How does a small protein hold on to a surface made largely of β-strands, where exposed backbone groups and nonpolar side chains lie among charged lysines and glutamates? Covering such a surface displaces water, and the polar groups that lose it need new partners. That is the problem posed by this site on a DUF4377 domain-containing protein from Chryseobacterium.

The target sequence is: MKSIATILKGAAPALALFAMTQCTTTTNASAGDEKTFIVGPQTADCTGVAPMKCLQVKENASGNWTNFYSNIEGFTYEPGYEYVLKVKTEKIANPPADGSSIKYTLLKQVSKTKKTAVAANEKTLIVGPQTVDCSAGAGRMKCLQVKENDSENWTNFYSSIEGFTYEPGYEYVLKVKTEKIENPPADASSIRYTLVEQVSKTKK

The starting minibinder, 84 residues long, is: SNKTRFYTIGLGDLEVEFYVDDDDDDLEIMILRKLLQEALAYIESMKGKVDDEEKRLEQIEIVKEALKYVDEVEARIKARKANQ

All structures and effects on binding described here come from computation, and none is measured in an experiment. Each design is compared with the baseline, the best design up to that point. The first baseline is the starting sequence, which cannot be placed on the target with confidence.

## Around the second strand

What happens when the binder takes Asp13Tyr in a loop, with Glu15Tyr, Val16Tyr and Phe18Gln in its second strand?

The design is a poorer predicted binder, and the start remains the baseline. Two negative charges disappear and bulky tyrosines arrive, but neither version has a reliable position on the target, so contacts cannot explain the difference.

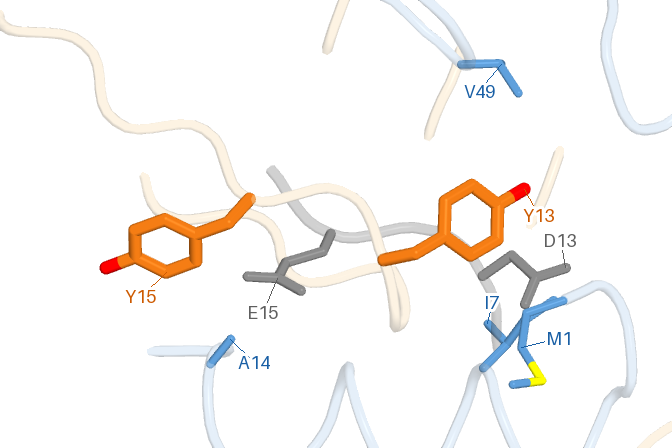
Glu15Tyr and Asp13Tyr, with old side chains in gray, new ones in orange, and target Met1, Ile7, Ala14 and Val49 in blue. These views use one predicted model apiece and draw its polar contacts as dashes; the text counts only contacts that most of the models share.

## Positions 18 and 24

How does the binder fare with Phe18Met in the second strand and Asp24Leu in the following loop?

It is a far better predicted binder and becomes the baseline. The binder now has a defined placement, with Met18 resting against target Ser111 and Leu24 grazing target Lys108 and Val110. Flexible methionine may fit where a rigid ring does not, and leucine may suit a neighboring valine better than aspartate does, but the two effects cannot be separated.

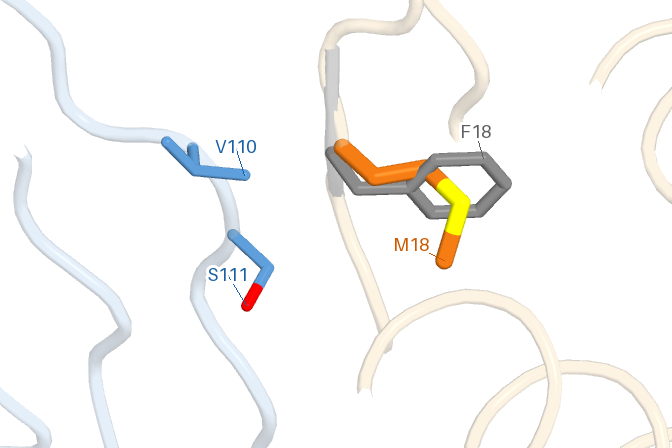
Phe18Met with target Val110 and Ser111, the old binder overlaid on the new pose.

## Four scattered positions

What comes of Lys3Gly near the binder's N-terminus, Arg5Lys and Val16Leu in its strands, and Glu65Leu in its second helix?

The result is a poorer predicted binder, which is set aside. Leu16 lies against target Thr113 as valine does, position 5 loses a faint contact with target Ala5, and positions 3 and 65 have no lasting partner either way. The binder shifts, and its Glu15 trades packing against target Tyr81 for a salt bridge to Lys114. No single cause stands out.

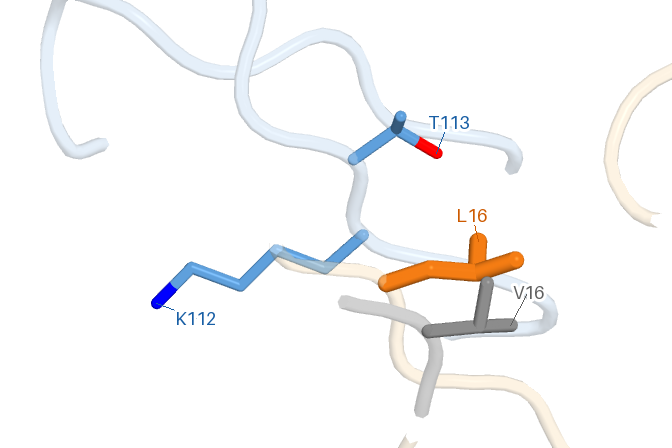
Val16Leu with target Lys112 and Thr113.

## Similar chemistry, different shapes

Do Asp13Glu and Glu15Asp, together with Leu35Ile and Gln37Asn in the first helix, make a difference?

Predicted binding is about the same, so the baseline stays. In a shifted pose, the longer Glu13 forms a salt bridge with target Lys114, while Asp15 preserves the hydrogen bonds to target Tyr81 and the Lys114 backbone. Ile35 only brushes target Ser111 and Thr113, whereas leucine packs against the latter, and position 37 stays out of contact. Small gains and losses may cancel.

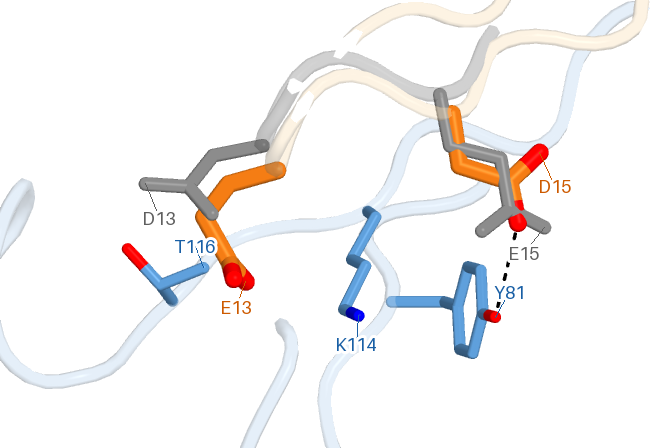
Glu15Asp and Asp13Glu with target Tyr81, Lys114 and Thr116.

## One substitution in each helix

What is the effect of Glu28Val in the first helix and Asp71Ser in the second?

This design is a far poorer predicted binder and is not kept. Binder Glu28 hydrogen-bonds to target Thr36, lies against Thr36 and Val110, and pairs its charge with Lys86. Short, nonpolar valine retains only the Thr36 packing, and the binder moves. Position 71 has no steady contact in either form, making the lost glutamate the likelier cause.

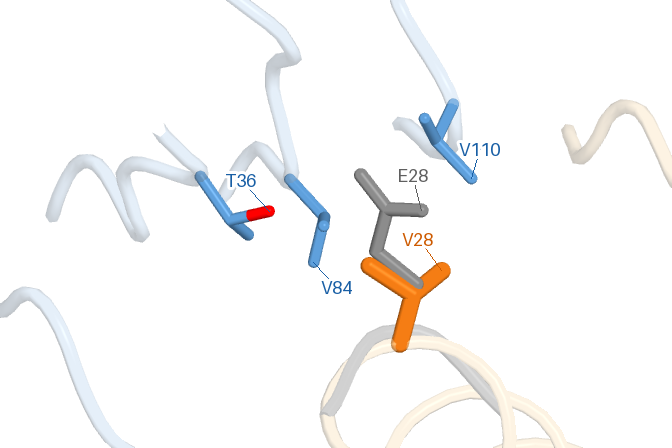
Glu28Val with target Thr36, Val84 and Val110, the old binder overlaid on the new pose.

## Position 19

What does Tyr19Ile, in the second strand, do on its own?

It gives a better predicted binder, and the substitution is carried forward. The backbone hydrogen bond to target Val110 persists, and isoleucine adds packing against target Lys108. As the pose adjusts, binder Asp23 gains a salt bridge and a backbone hydrogen bond with that lysine, although binder Val16 eases off target Thr113. Branched near the backbone, isoleucine favors strands and plausibly suits the hydrocarbon stem of a lysine.

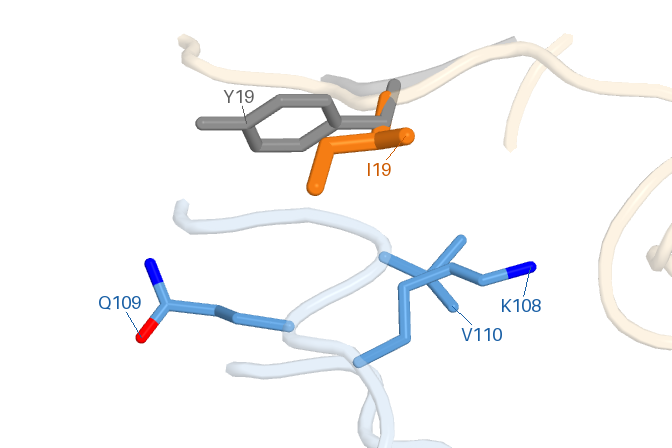
Tyr19Ile with target Lys108, Gln109 and Val110.

## Leucines and isoleucines

How do Val16Ile in the second strand and Ile31Leu, Leu35Ile and Lys55Leu in the helices compare with the baseline?

They leave predicted binding essentially level and are not adopted. Ile16 settles against target Thr113 while Ile35 loosens from it, possibly an even trade. Leu31 covers target Ile38 and Val84 as isoleucine does, and Leu55 picks up only glancing contacts with target Lys2 and Ser3.

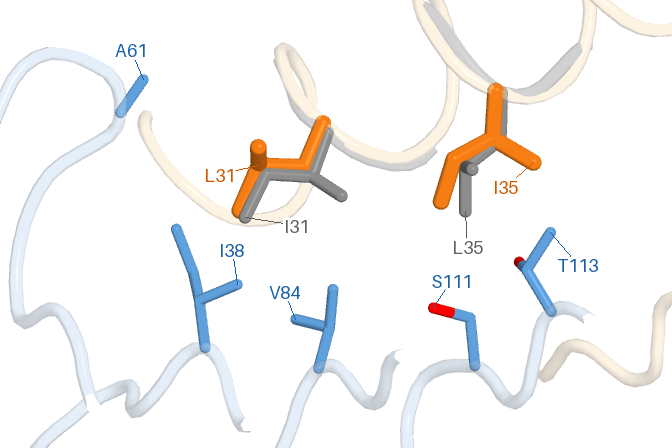
Ile31Leu and Leu35Ile in an overlay with target Ile38, Ala61, Val84, Ser111 and Thr113.

## Positions 24 and 31

What if the loop takes Leu24Pro and the first helix takes Ile31Glu?

A poorer predicted binder results, and the baseline stands. Proline gives up leucine's contact with target Val110. Glu31 still lies against target Ile38 and Val84, but puts a charge on that nonpolar patch and near target Glu82, both probably unfavorable. The binder shifts: its Asp23 lets go of target Lys108 and its Glu17 stops packing against Lys112, although its Glu28 reaches Lys108 and its Leu27 meets target Asn60.

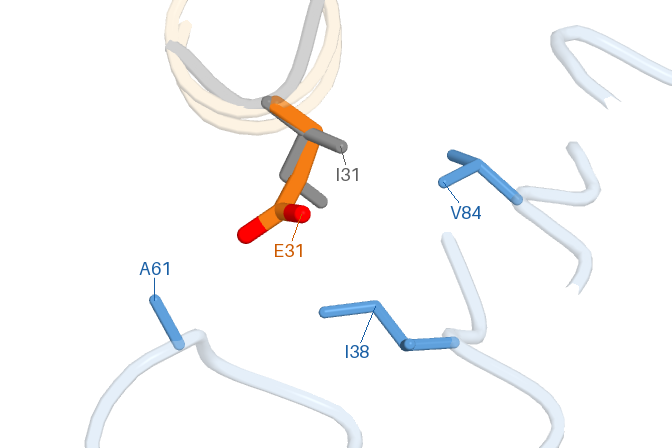
Ile31Glu in an overlay with target Ile38, Ala61 and Val84.

## An amide at position 28

How does the first helix respond to Glu28Gln alone?

The design is a poorer predicted binder, so glutamate stays. Glutamine keeps the hydrogen bond to target Thr36 and the contact with Val110, but loses the Lys86 salt bridge and the Thr36 packing. Nearby, binder Asp23 loses its backbone hydrogen bond to target Lys108, and binder Leu24 its packing against Val110. Since the two side chains are nearly the same size, the charge appears to matter.

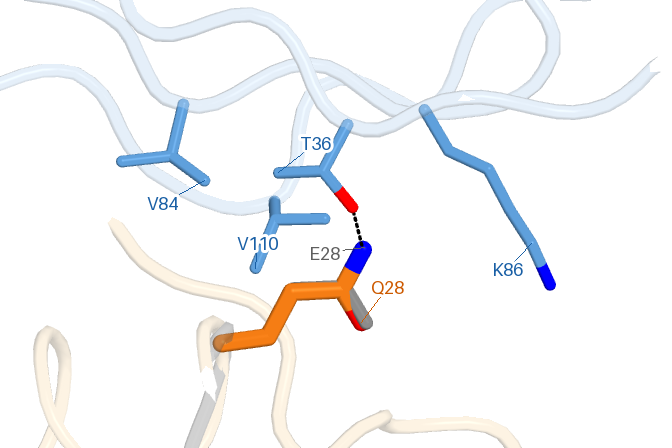
Glu28Gln in an overlay with target Thr36, Val84, Lys86 and Val110.

## A loop and both helices

What follows from Asp25Ser in the loop, combined with Ile31Leu, Leu35Ile and Gln59Leu in the helices?

This is a better predicted binder, and all four substitutions enter the baseline. The local contacts do not explain it. Ser25 loses aspartate's hydrogen bond to target Thr36, Ile35 loosens from target Thr113, Leu31 keeps the same partners, and position 59 has none. The pose shifts, however, and binder Glu15 gains a salt bridge to target Lys114, which may contribute. No substitution can be credited individually.

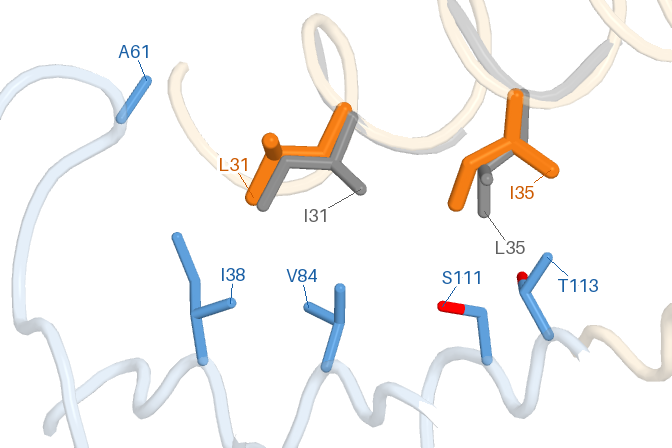
Ile31Leu and Leu35Ile with target Ile38, Ala61, Val84, Ser111 and Thr113, the old binder overlaid on the new pose.

## Positions 21, 28, 35 and 55

Where does Asp21Pro in the loop lead, alongside the helical substitutions Glu28Gln, Ile35Val and Lys55Ile?

It leads to a far poorer predicted binder, which is dropped. No dependable placement remains, so the new contacts are unknown. In the baseline, Asp21 pairs with target Lys108 and Glu28 with target Lys86, while positions 35 and 55 make little or no contact. Removing both acids is a plausible cause, and proline may also constrain the loop.

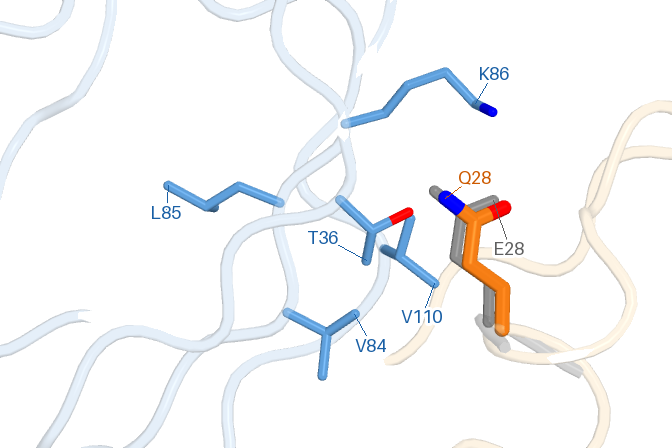
Glu28Gln laid onto the baseline pose, with target Thr36, Val84, Leu85, Lys86 and Val110.

## Strands and adjoining loops

What about Ile9Leu and Glu15Asp in the strands, with Asp13Ala and Asp21Met in the loops?

This too is a far poorer predicted binder, leaving the baseline in place. Its position on the target is uncertain. Methionine cannot reproduce Asp21's salt bridge to target Lys108, and the shorter Asp15 may not reach the charge of target Lys114. Baseline positions 9 and 13 make little or no contact. Both designs that replace Asp21 lose a clear pose, which suggests a role for it without isolating one.

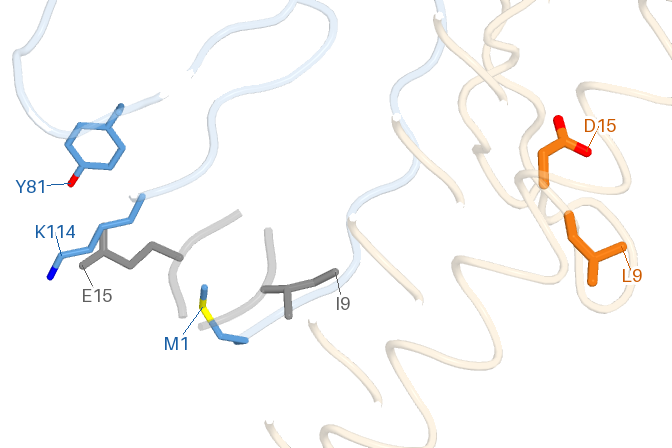
Glu15Asp and Ile9Leu laid onto the baseline pose, with target Met1, Tyr81 and Lys114.

## The first strand

Do Phe6Met and Thr8Tyr in the binder's first strand change anything?

The design is a comparable predicted binder and is not taken up. Phe6 only skims target Thr6 and Thr8 has no steady partner, whereas Met6 packs against target Leu8 and Tyr8 against target Ile4. Binder Glu15 meanwhile exchanges its salt bridge to target Lys114 for packing against Tyr81. The added contact near the target's N-terminus brings no net benefit.

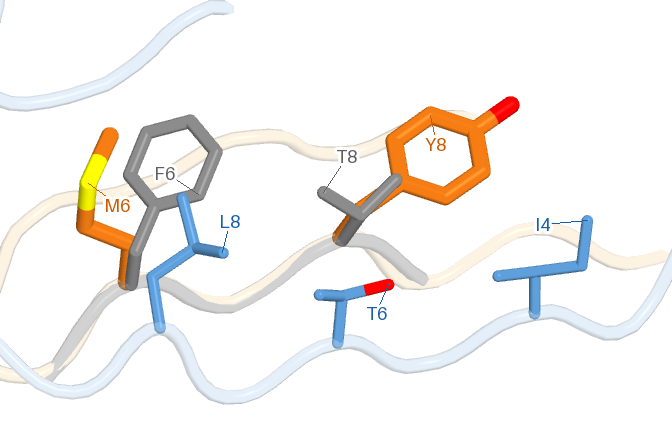
Phe6Met and Thr8Tyr in an overlay with target Ile4, Thr6 and Leu8.

## Positions 5 and 62

How do Arg5Phe in the first strand and Ile62Ser in the second helix fare?

Predicted binding hardly moves, and the baseline is retained. Neither original residue has a steady target contact. Phe5 now rests on target Ala11, Ser62 grazes target Ile7, and binder Glu65 forms a salt bridge with target Lys9. These contacts again involve the N-terminal stretch, which may offer little useful grip.

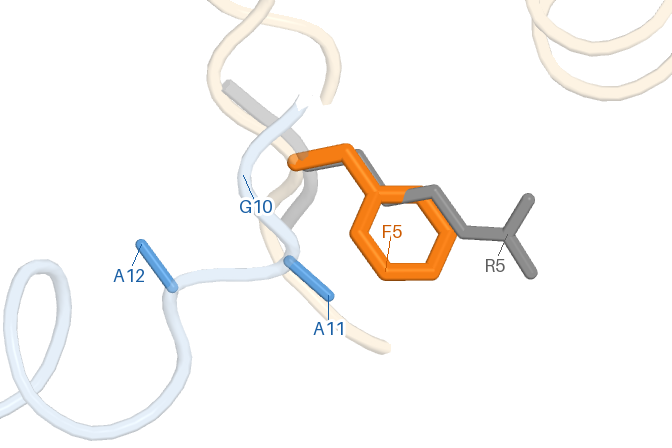
Arg5Phe in an overlay with target Gly10, Ala11 and Ala12.

## Positions 18 and 20

What happens with Met18Val and Val20Ile in the second strand?

The design is neither a better nor a poorer predicted binder, so the baseline holds. Despite a shift in pose, Val18 meets target Ser111 as methionine does, and position 20 stays out of contact. Methionine itself therefore seems unnecessary at position 18.

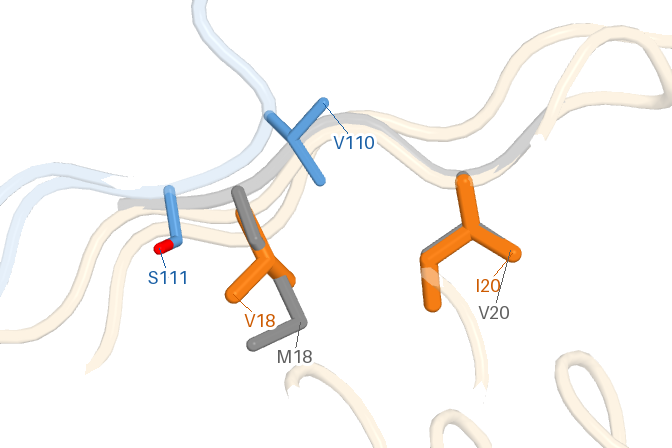
Met18Val and Val20Ile in an overlay with target Val110 and Ser111.

## Position 16

What does Val16Leu do as the only substitution in the second strand?

Predicted binding is about unchanged, and valine stays. Both side chains make only light contact with target Lys112 and Thr113. This hints that the earlier design containing Val16Leu suffers from its other substitutions, although the baselines differ.

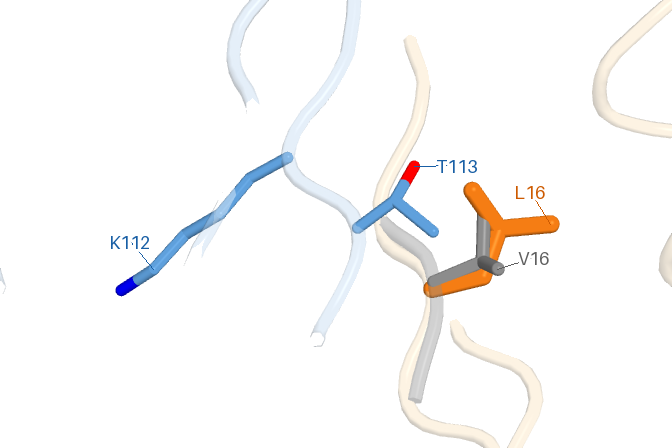
Val16Leu with target Lys112 and Thr113.

## Positions 1, 15, 16 and 24

What results from Ser1Lys at the N-terminus, Glu15Gln and Val16Gln in the second strand, and Leu24Tyr in the loop?

The combination is a poorer predicted binder and is not kept. Gln15 retains its backbone pairing and packing with target Lys114, but loses the salt bridge and the hydrogen bond to target Tyr81. Gln16 packs against target Thr113, Tyr24 spreads beyond target Val110 onto Lys86 and Lys108, and position 1 remains free. As the binder shifts, its Asp23 leaves target Glu34 and switches its backbone hydrogen bond from Lys108 to Lys86. The polar losses at position 15 may outweigh the extra packing.

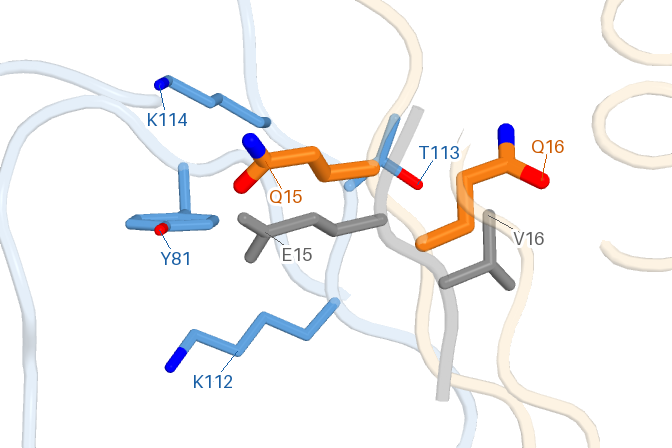
Glu15Gln and Val16Gln with target Tyr81, Lys112, Thr113 and Lys114.

## What the target asks of a binder

The best design overall carries Phe18Met, Tyr19Ile, Asp24Leu, Asp25Ser, Ile31Leu, Leu35Ile and Gln59Leu. It is a far better predicted binder than the start, with a confidently modelled interface.

Its sequence is: SNKTRFYTIGLGDLEVEMIVDDDLSDLEIMLLRKILQEALAYIESMKGKVDDEEKRLELIEIVKEALKYVDEVEARIKARKANQ

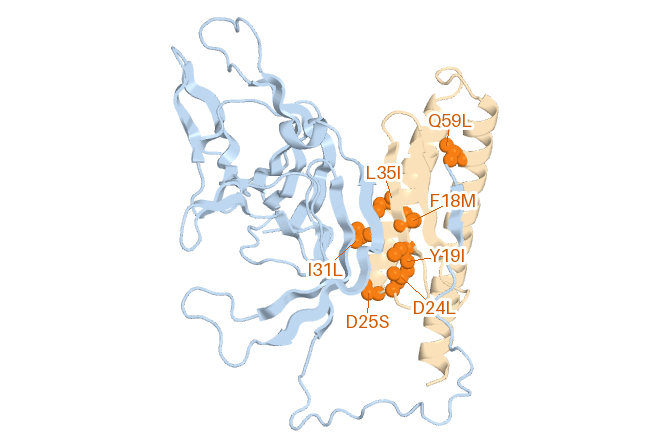
The whole final complex, with the target in pale blue, the binder in pale orange, and side chains that differ from the start as orange spheres.

The predictions favor a binder strand that pairs backbone to backbone with the target, joining binder positions 15, 17 and 19 to target Lys114, Lys112 and Val110. Isoleucine is preferred to tyrosine at 19, and methionine or valine serves at 18.

They also favor acids facing the target's lysines. The clearest case is binder Glu28, which engages target Lys86 and Thr36. With less direct support, binder Asp21 and Asp23 suit target Lys108, and binder Glu15 suits target Lys114 and Tyr81. Nonpolar side chains complete the interface: binder Leu24 and Leu32 on target Val110, Leu27 on target Thr36, and leucine or isoleucine at 31 on target Ile38 and Val84.

The predictions argue against neutralizing position 28 and, from combined substitutions only, against removing the acids at 15 and 21, placing an acid at 31, or putting proline at 21 or 24. Extra contact with the target's N-terminal stretch brings no predicted gain.